# Nanobody mutations against a secreted protein from Paracoccaceae

The target is a secreted protein from Paracoccaceae.

Target sequence: MWKAPIAAALAALLFSPAHAADWISEDGFVVHQTGPASFEVPWRGRSAVRDFWCAAGSYVRYELNLPGTTRVYRTSAVPRRSGQAMRFSLSPANAQPTGLAVIGSPKGLRAAHAVTFCDR

Starting nanobody, numbered sequentially along the chain: EVQLVESGGGLVQPGGSLRLSCTASGMGVRLGIRGWYRQAPGNQRELAATIAVGEPIKYADSVKGRFTISRDKNTVYLQMNSLKPEDTAVYYCHLPVVGADGRWVNYWGQGTQVTVSS

All structures and binding outcomes described here are predictions, and none has been checked by experiment.

## 1. I33->T + G54->H

With I33->T + G54->H, computed binding drops far below that of the starting design. In the starting pose, I33 in the binder's CDR1 rests against target P36, while G54 in CDR2 only grazes target T34. The mutant cannot be placed reliably. Threonine may offer the proline too little nonpolar surface, or histidine may crowd the loop, and neither is kept.

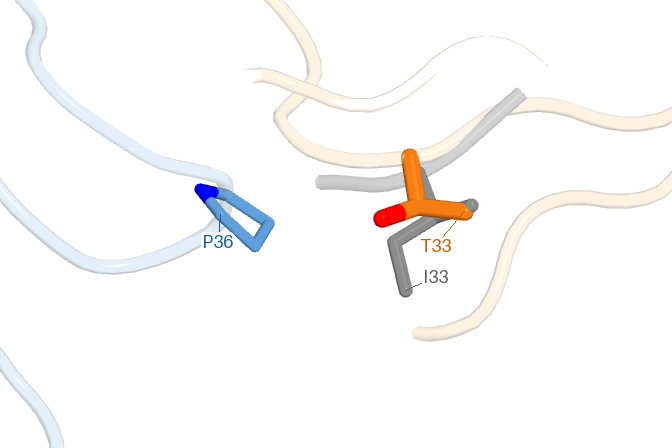
I33->T overlaid on the earlier pose near target P36, with the old side chain gray, the new one orange and the target blue. The close-ups each come from a single predicted structure, whose polar contacts are dashed; the text counts only contacts that most of the models share.

## 2. G28->D + L31->E

The CDR1 pair G28->D + L31->E sends computed binding sharply down. Binder G28 normally forms a backbone hydrogen bond with target L64, and L31 lies among target Q33, A37, L64 and L90. No dependable pose emerges for the mutant. Burying a carboxylate in this largely nonpolar patch is probably costly, although losing the glycine could also matter.

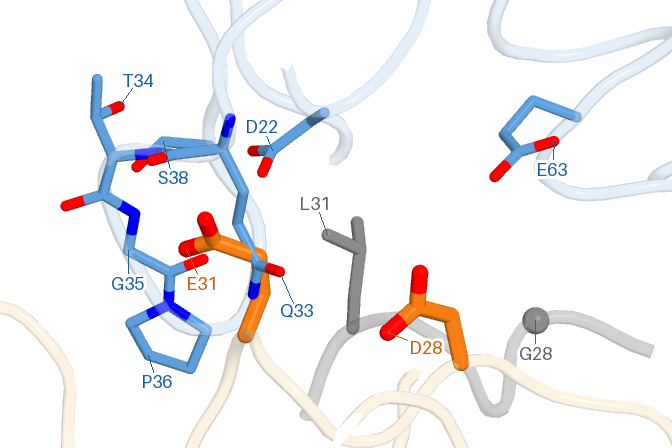
G28->D + L31->E on the earlier pose, with target residues including Q33, P36, S38 and E63.

## 3. L31->V

On its own, L31->V lowers computed binding greatly. Valine keeps the hydrophobic character of leucine, yet the binder's placement becomes uncertain. Being shorter and branched next to the backbone, it may fail to span the patch between target A37, L64 and L90. The starting sequence remains the best design so far.

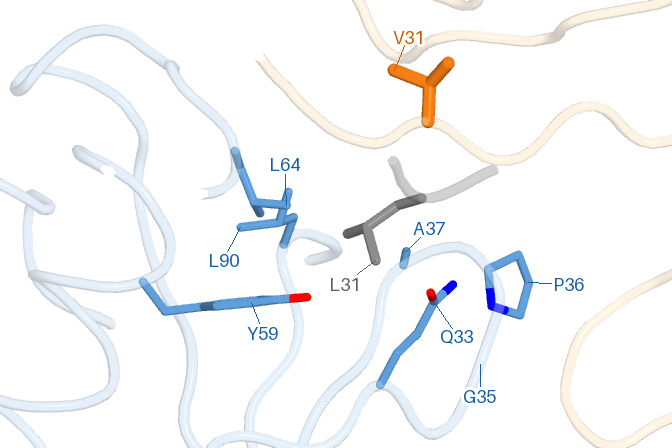
L31->V on the earlier pose, among target Q33, A37, L64 and L90.

## 4. L31->M + G102->S

Computed binding goes up with L31->M + G102->S. Binder M31 retains leucine's contacts with target Q33, A37 and L64, gives up L90, and reaches P36, F39 and Y59. In CDR3, where G102 only skimmed target L90 and P92, serine makes a hydrogen bond to target Y73. Binder M27, E55 and A100 also gain contacts with target P67, P36 and T70, respectively.

A flexible methionine may fit the patch better, and the serine hydroxyl may secure CDR3, but their contributions cannot be separated. Both mutations are carried forward in the best design so far.

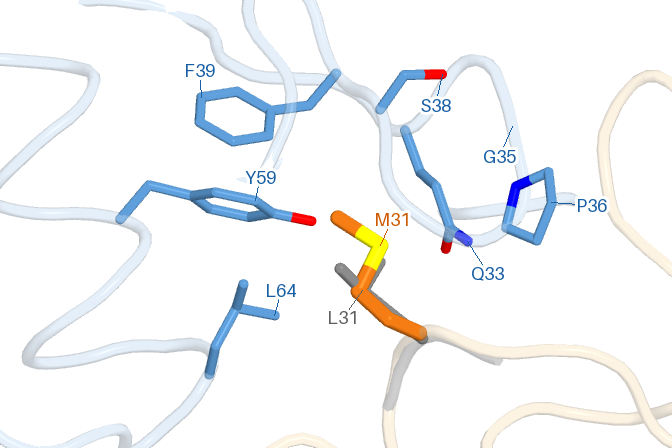
L31->M with target Q33, P36, F39, Y59 and L64.

## 5. G32->L + Y59->F

Adding G32->L + Y59->F to the binder causes a steep fall in computed binding. Binder G32 hydrogen-bonds to target P36, backbone to backbone, whereas the binder's Y59 in CDR2 has no lasting target contact. The mutant lacks a trustworthy pose. Leucine may obstruct the close backbone approach, though an indirect effect of the phenylalanine is not excluded.

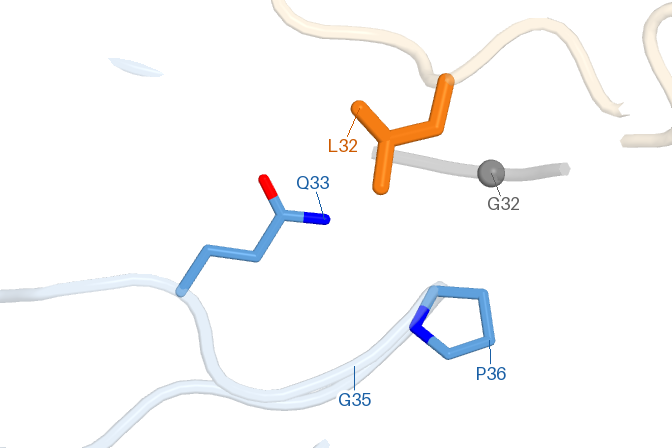
G32->L on the earlier pose, beside target Q33, G35 and P36.

## 6. A52->I

The mutation A52->I takes computed binding far down. This CDR2 alanine only brushes target P36, which might suggest room for a larger residue, but isoleucine leaves the complex poorly defined. Its branched bulk may crowd the proline or displace neighbouring binder loops. A light contact need not mean that space is available.

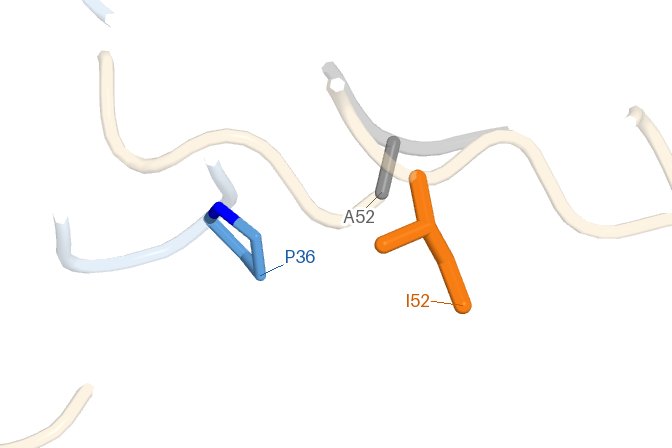
A52->I on the earlier pose, next to target P36.

## 7. R30->Y + G32->M

For R30->Y + G32->M, computed binding is much lower. Binder R30 forms a salt bridge with target E63 and leans on L64, and tyrosine cannot supply that charge. Methionine adds bulk where binder G32 meets the backbone of target P36. Either change could be responsible, and no reliable pose is available to distinguish them.

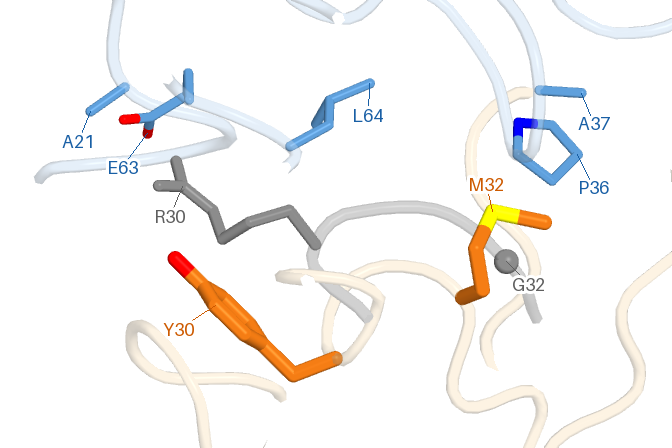
R30->Y + G32->M on the earlier pose, with target P36, A37, E63 and L64.

## 8. G32->N + I33->L

Computed binding falls heavily with G32->N + I33->L. Both original binder residues engage target P36, one through its backbone and the other by packing, and the mutant finds no convincing placement. Polar and nonpolar replacements of G32 have now fared alike. This suggests a need for glycine's small size or backbone freedom, although each replacement comes with a second mutation.

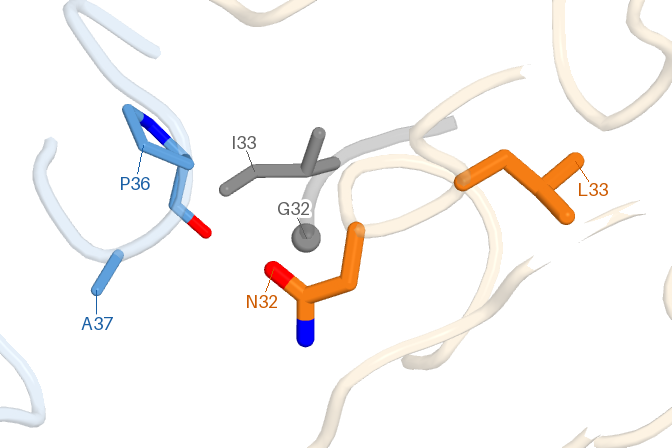
G32->N + I33->L on the earlier pose, near target P36 and A37.

## 9. G28->R

The single mutation G28->R brings a large decrease in computed binding. Glycine's backbone hydrogen bond with target L64 ties CDR1 to the end of a target helix, and with arginine the pose is unresolved. Since the aspartate-containing mutant also fares badly, the difficulty may lie in accommodating a side chain here, whatever its charge.

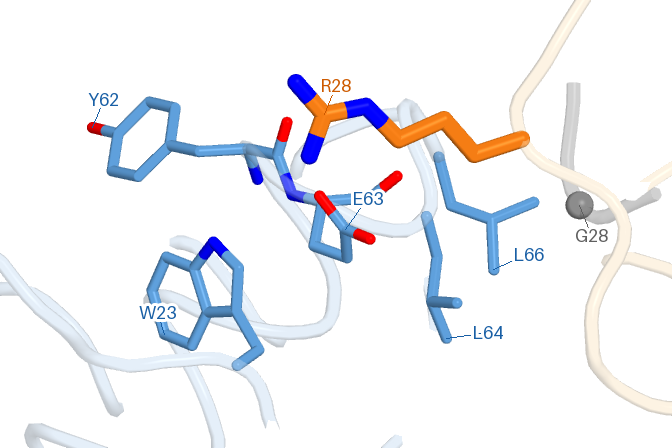
G28->R on the earlier pose, with target W23, Y62, E63, L64 and L66.

## 10. P96->K

With P96->K, computed binding rises. Neither proline nor lysine at this position near the base of CDR3 touches the target consistently, so direct contacts do not explain the gain. Releasing proline's backbone constraint might let the loop settle more favourably. K96 joins M31 and S102 in the best design so far.

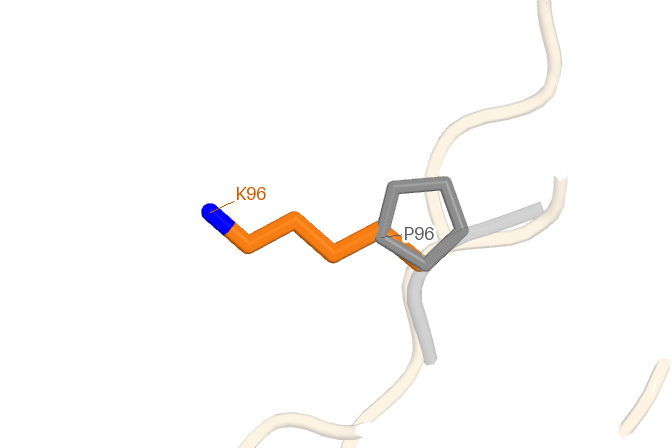
P96->K, with no target residue close enough to be drawn.

## 11. V53->I + V98->L

The combination V53->I + V98->L moves computed binding down. In CDR2, I53 keeps valine's contacts with target Q33 and T34 and adds A18, H19 and A20. In CDR3, L98 adds target S91 to the existing contact with L90. Elsewhere, however, binder S102 loses its hydrogen bond to target Y73, and binder M27 and W104 part from target N65 and P36, respectively. The larger side chains may shift the binder, gaining local contacts at the expense of more useful ones.

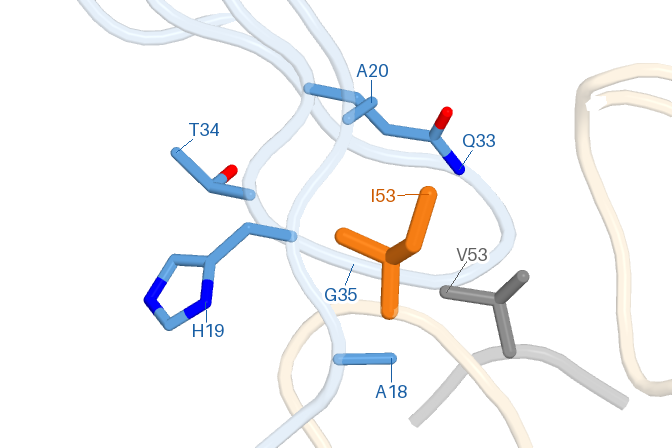
V53->I with target A18, H19, A20, Q33 and T34.

## 12. R30->G

After R30->G, computed binding is essentially unchanged. Arginine's salt bridge to target E63 and its packing against E63 and L64 disappear, leaving glycine with only glancing contact to target Q33 and L64. The ion pair apparently adds little, perhaps because its attraction is offset by the cost of shedding water and immobilising a long side chain. R30 is retained.

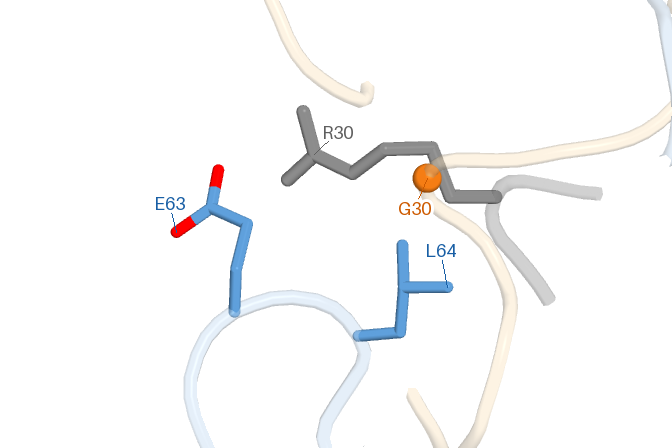
R30->G beside target E63 and L64.

## 13. R30->G + A100->G

Computed binding holds about level for R30->G + A100->G. The salt bridge to target E63 is again absent. In CDR3, alanine's packing against target P67 and T70 gives way to faint contact with T69, T70 and R71. Both binder side chains appear dispensable, but the best design so far stays as it is.

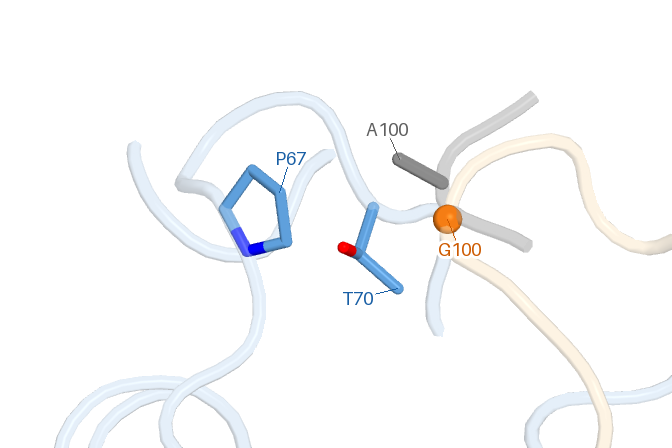
A100->G in the double mutant, beside target P67 and T70.

## 14. A100->G + N106->D

The pair A100->G + N106->D makes no appreciable difference to computed binding. Glycine again gives up the packing against target P67 and T70, while binder position 106 has no persistent target contact as either asparagine or aspartate. The new charge is probably tolerated because it lies outside the interface. Neither mutation is adopted.

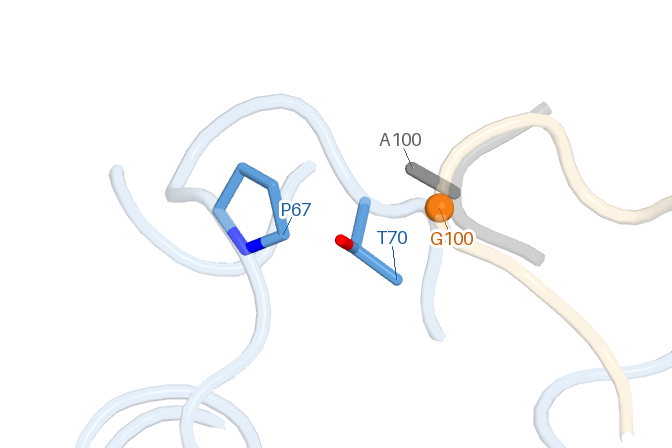
A100->G with target P67 and T70.

## 15. S102->R

Introducing S102->R lowers computed binding. Arginine still hydrogen-bonds to target Y73 and adds packing against Y73 and P92, but it also brings a positive charge close to target R71. Repulsion, possibly together with the extra bulk, seems to outweigh the added contact, and serine is kept.

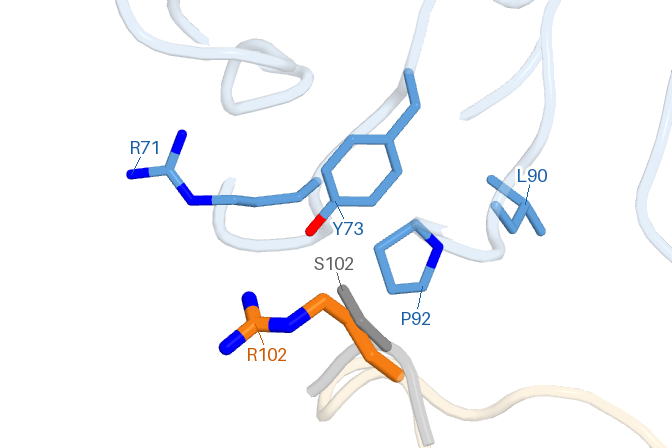
S102->R among target R71, Y73, L90 and P92.

## 16. A100->G

Tested alone, A100->G leaves computed binding about where it was. Packing against target P67 and T70 is replaced by marginal contact with T69, T70 and R71, while binder V53 picks up target A20. In agreement with both double mutants, the alanine methyl group seems to matter little. A100 stays.

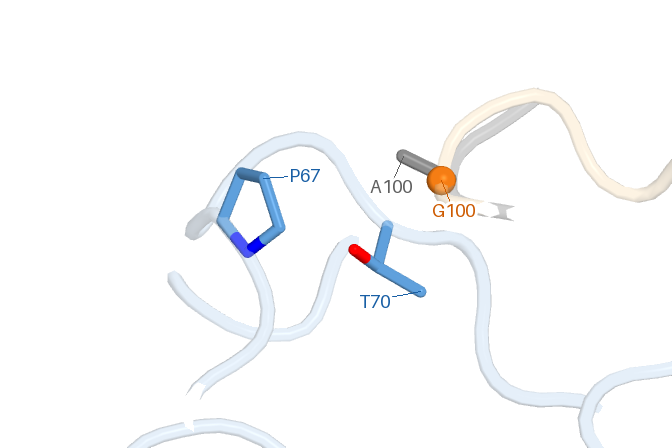
A100->G as a single mutation, near target P67 and T70.

## 17. S102->V

Computed binding goes down sharply with S102->V. Valine lies against target Y73 and P92, but its side chain cannot make serine's hydrogen bond to Y73. Losing that bond probably contributes, since arginine preserves it and suffers less. The starting glycine also lacks the bond, however, so valine's branched shape may impose a further penalty.

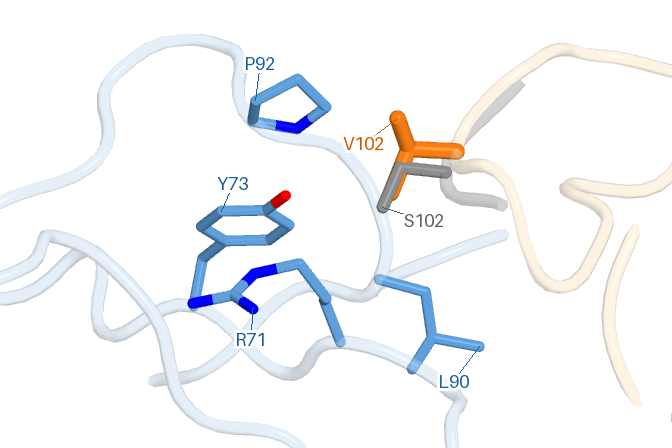
S102->V among target R71, Y73, L90 and P92.

## The final design and what the target favours

The best design overall carries L31->M + P96->K + G102->S. Its computed binding is far above that of the starting nanobody, and its interface is predicted with confidence.

Final sequence: EVQLVESGGGLVQPGGSLRLSCTASGMGVRMGIRGWYRQAPGNQRELAATIAVGEPIKYADSVKGRFTISRDKNTVYLQMNSLKPEDTAVYYCHLKVVGADSRWVNYWGQGTQVTVSS

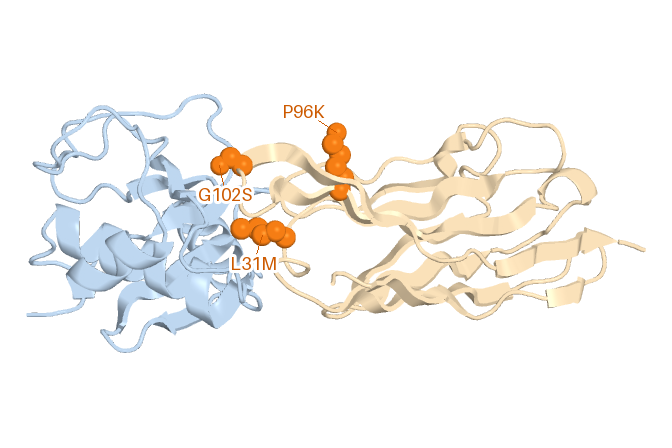
The whole final complex, with the target pale blue, the binder pale orange and the side chains from L31->M + P96->K + G102->S as orange spheres.

The predictions favour a binder whose CDR1 lies close against the target, with backbone hydrogen bonds from G28 to target L64 and from G32 to target P36. Glycine is the safest choice at both positions. Between them, position 31 appears to need a nonpolar side chain with enough reach, and the final methionine touches target Q33, A37, S38, L64 and L90. Binder I33, E55 and W104 gather around target P36, with a small A52 nearby, while the binder's valines at 53 and 98 cover target Q33, T34 and L90.

In CDR3, the models prefer a small, neutral hydrogen-bonding residue at 102, facing target Y73, and lysine over proline at 96, despite its lack of steady target contact. The side chains of binder R30 and A100 can be removed at little predicted cost.

The changes to avoid are a shortened or acidic residue at 31, side chains at 28 or 32, extra bulk at 52 or at 53 and 98 together, and a positive or branched nonpolar residue at 102, although some of this evidence comes only from paired mutations. Overall, predicted binding to this target benefits more from a close backbone fit and well-matched side chains than from simply adding contacts.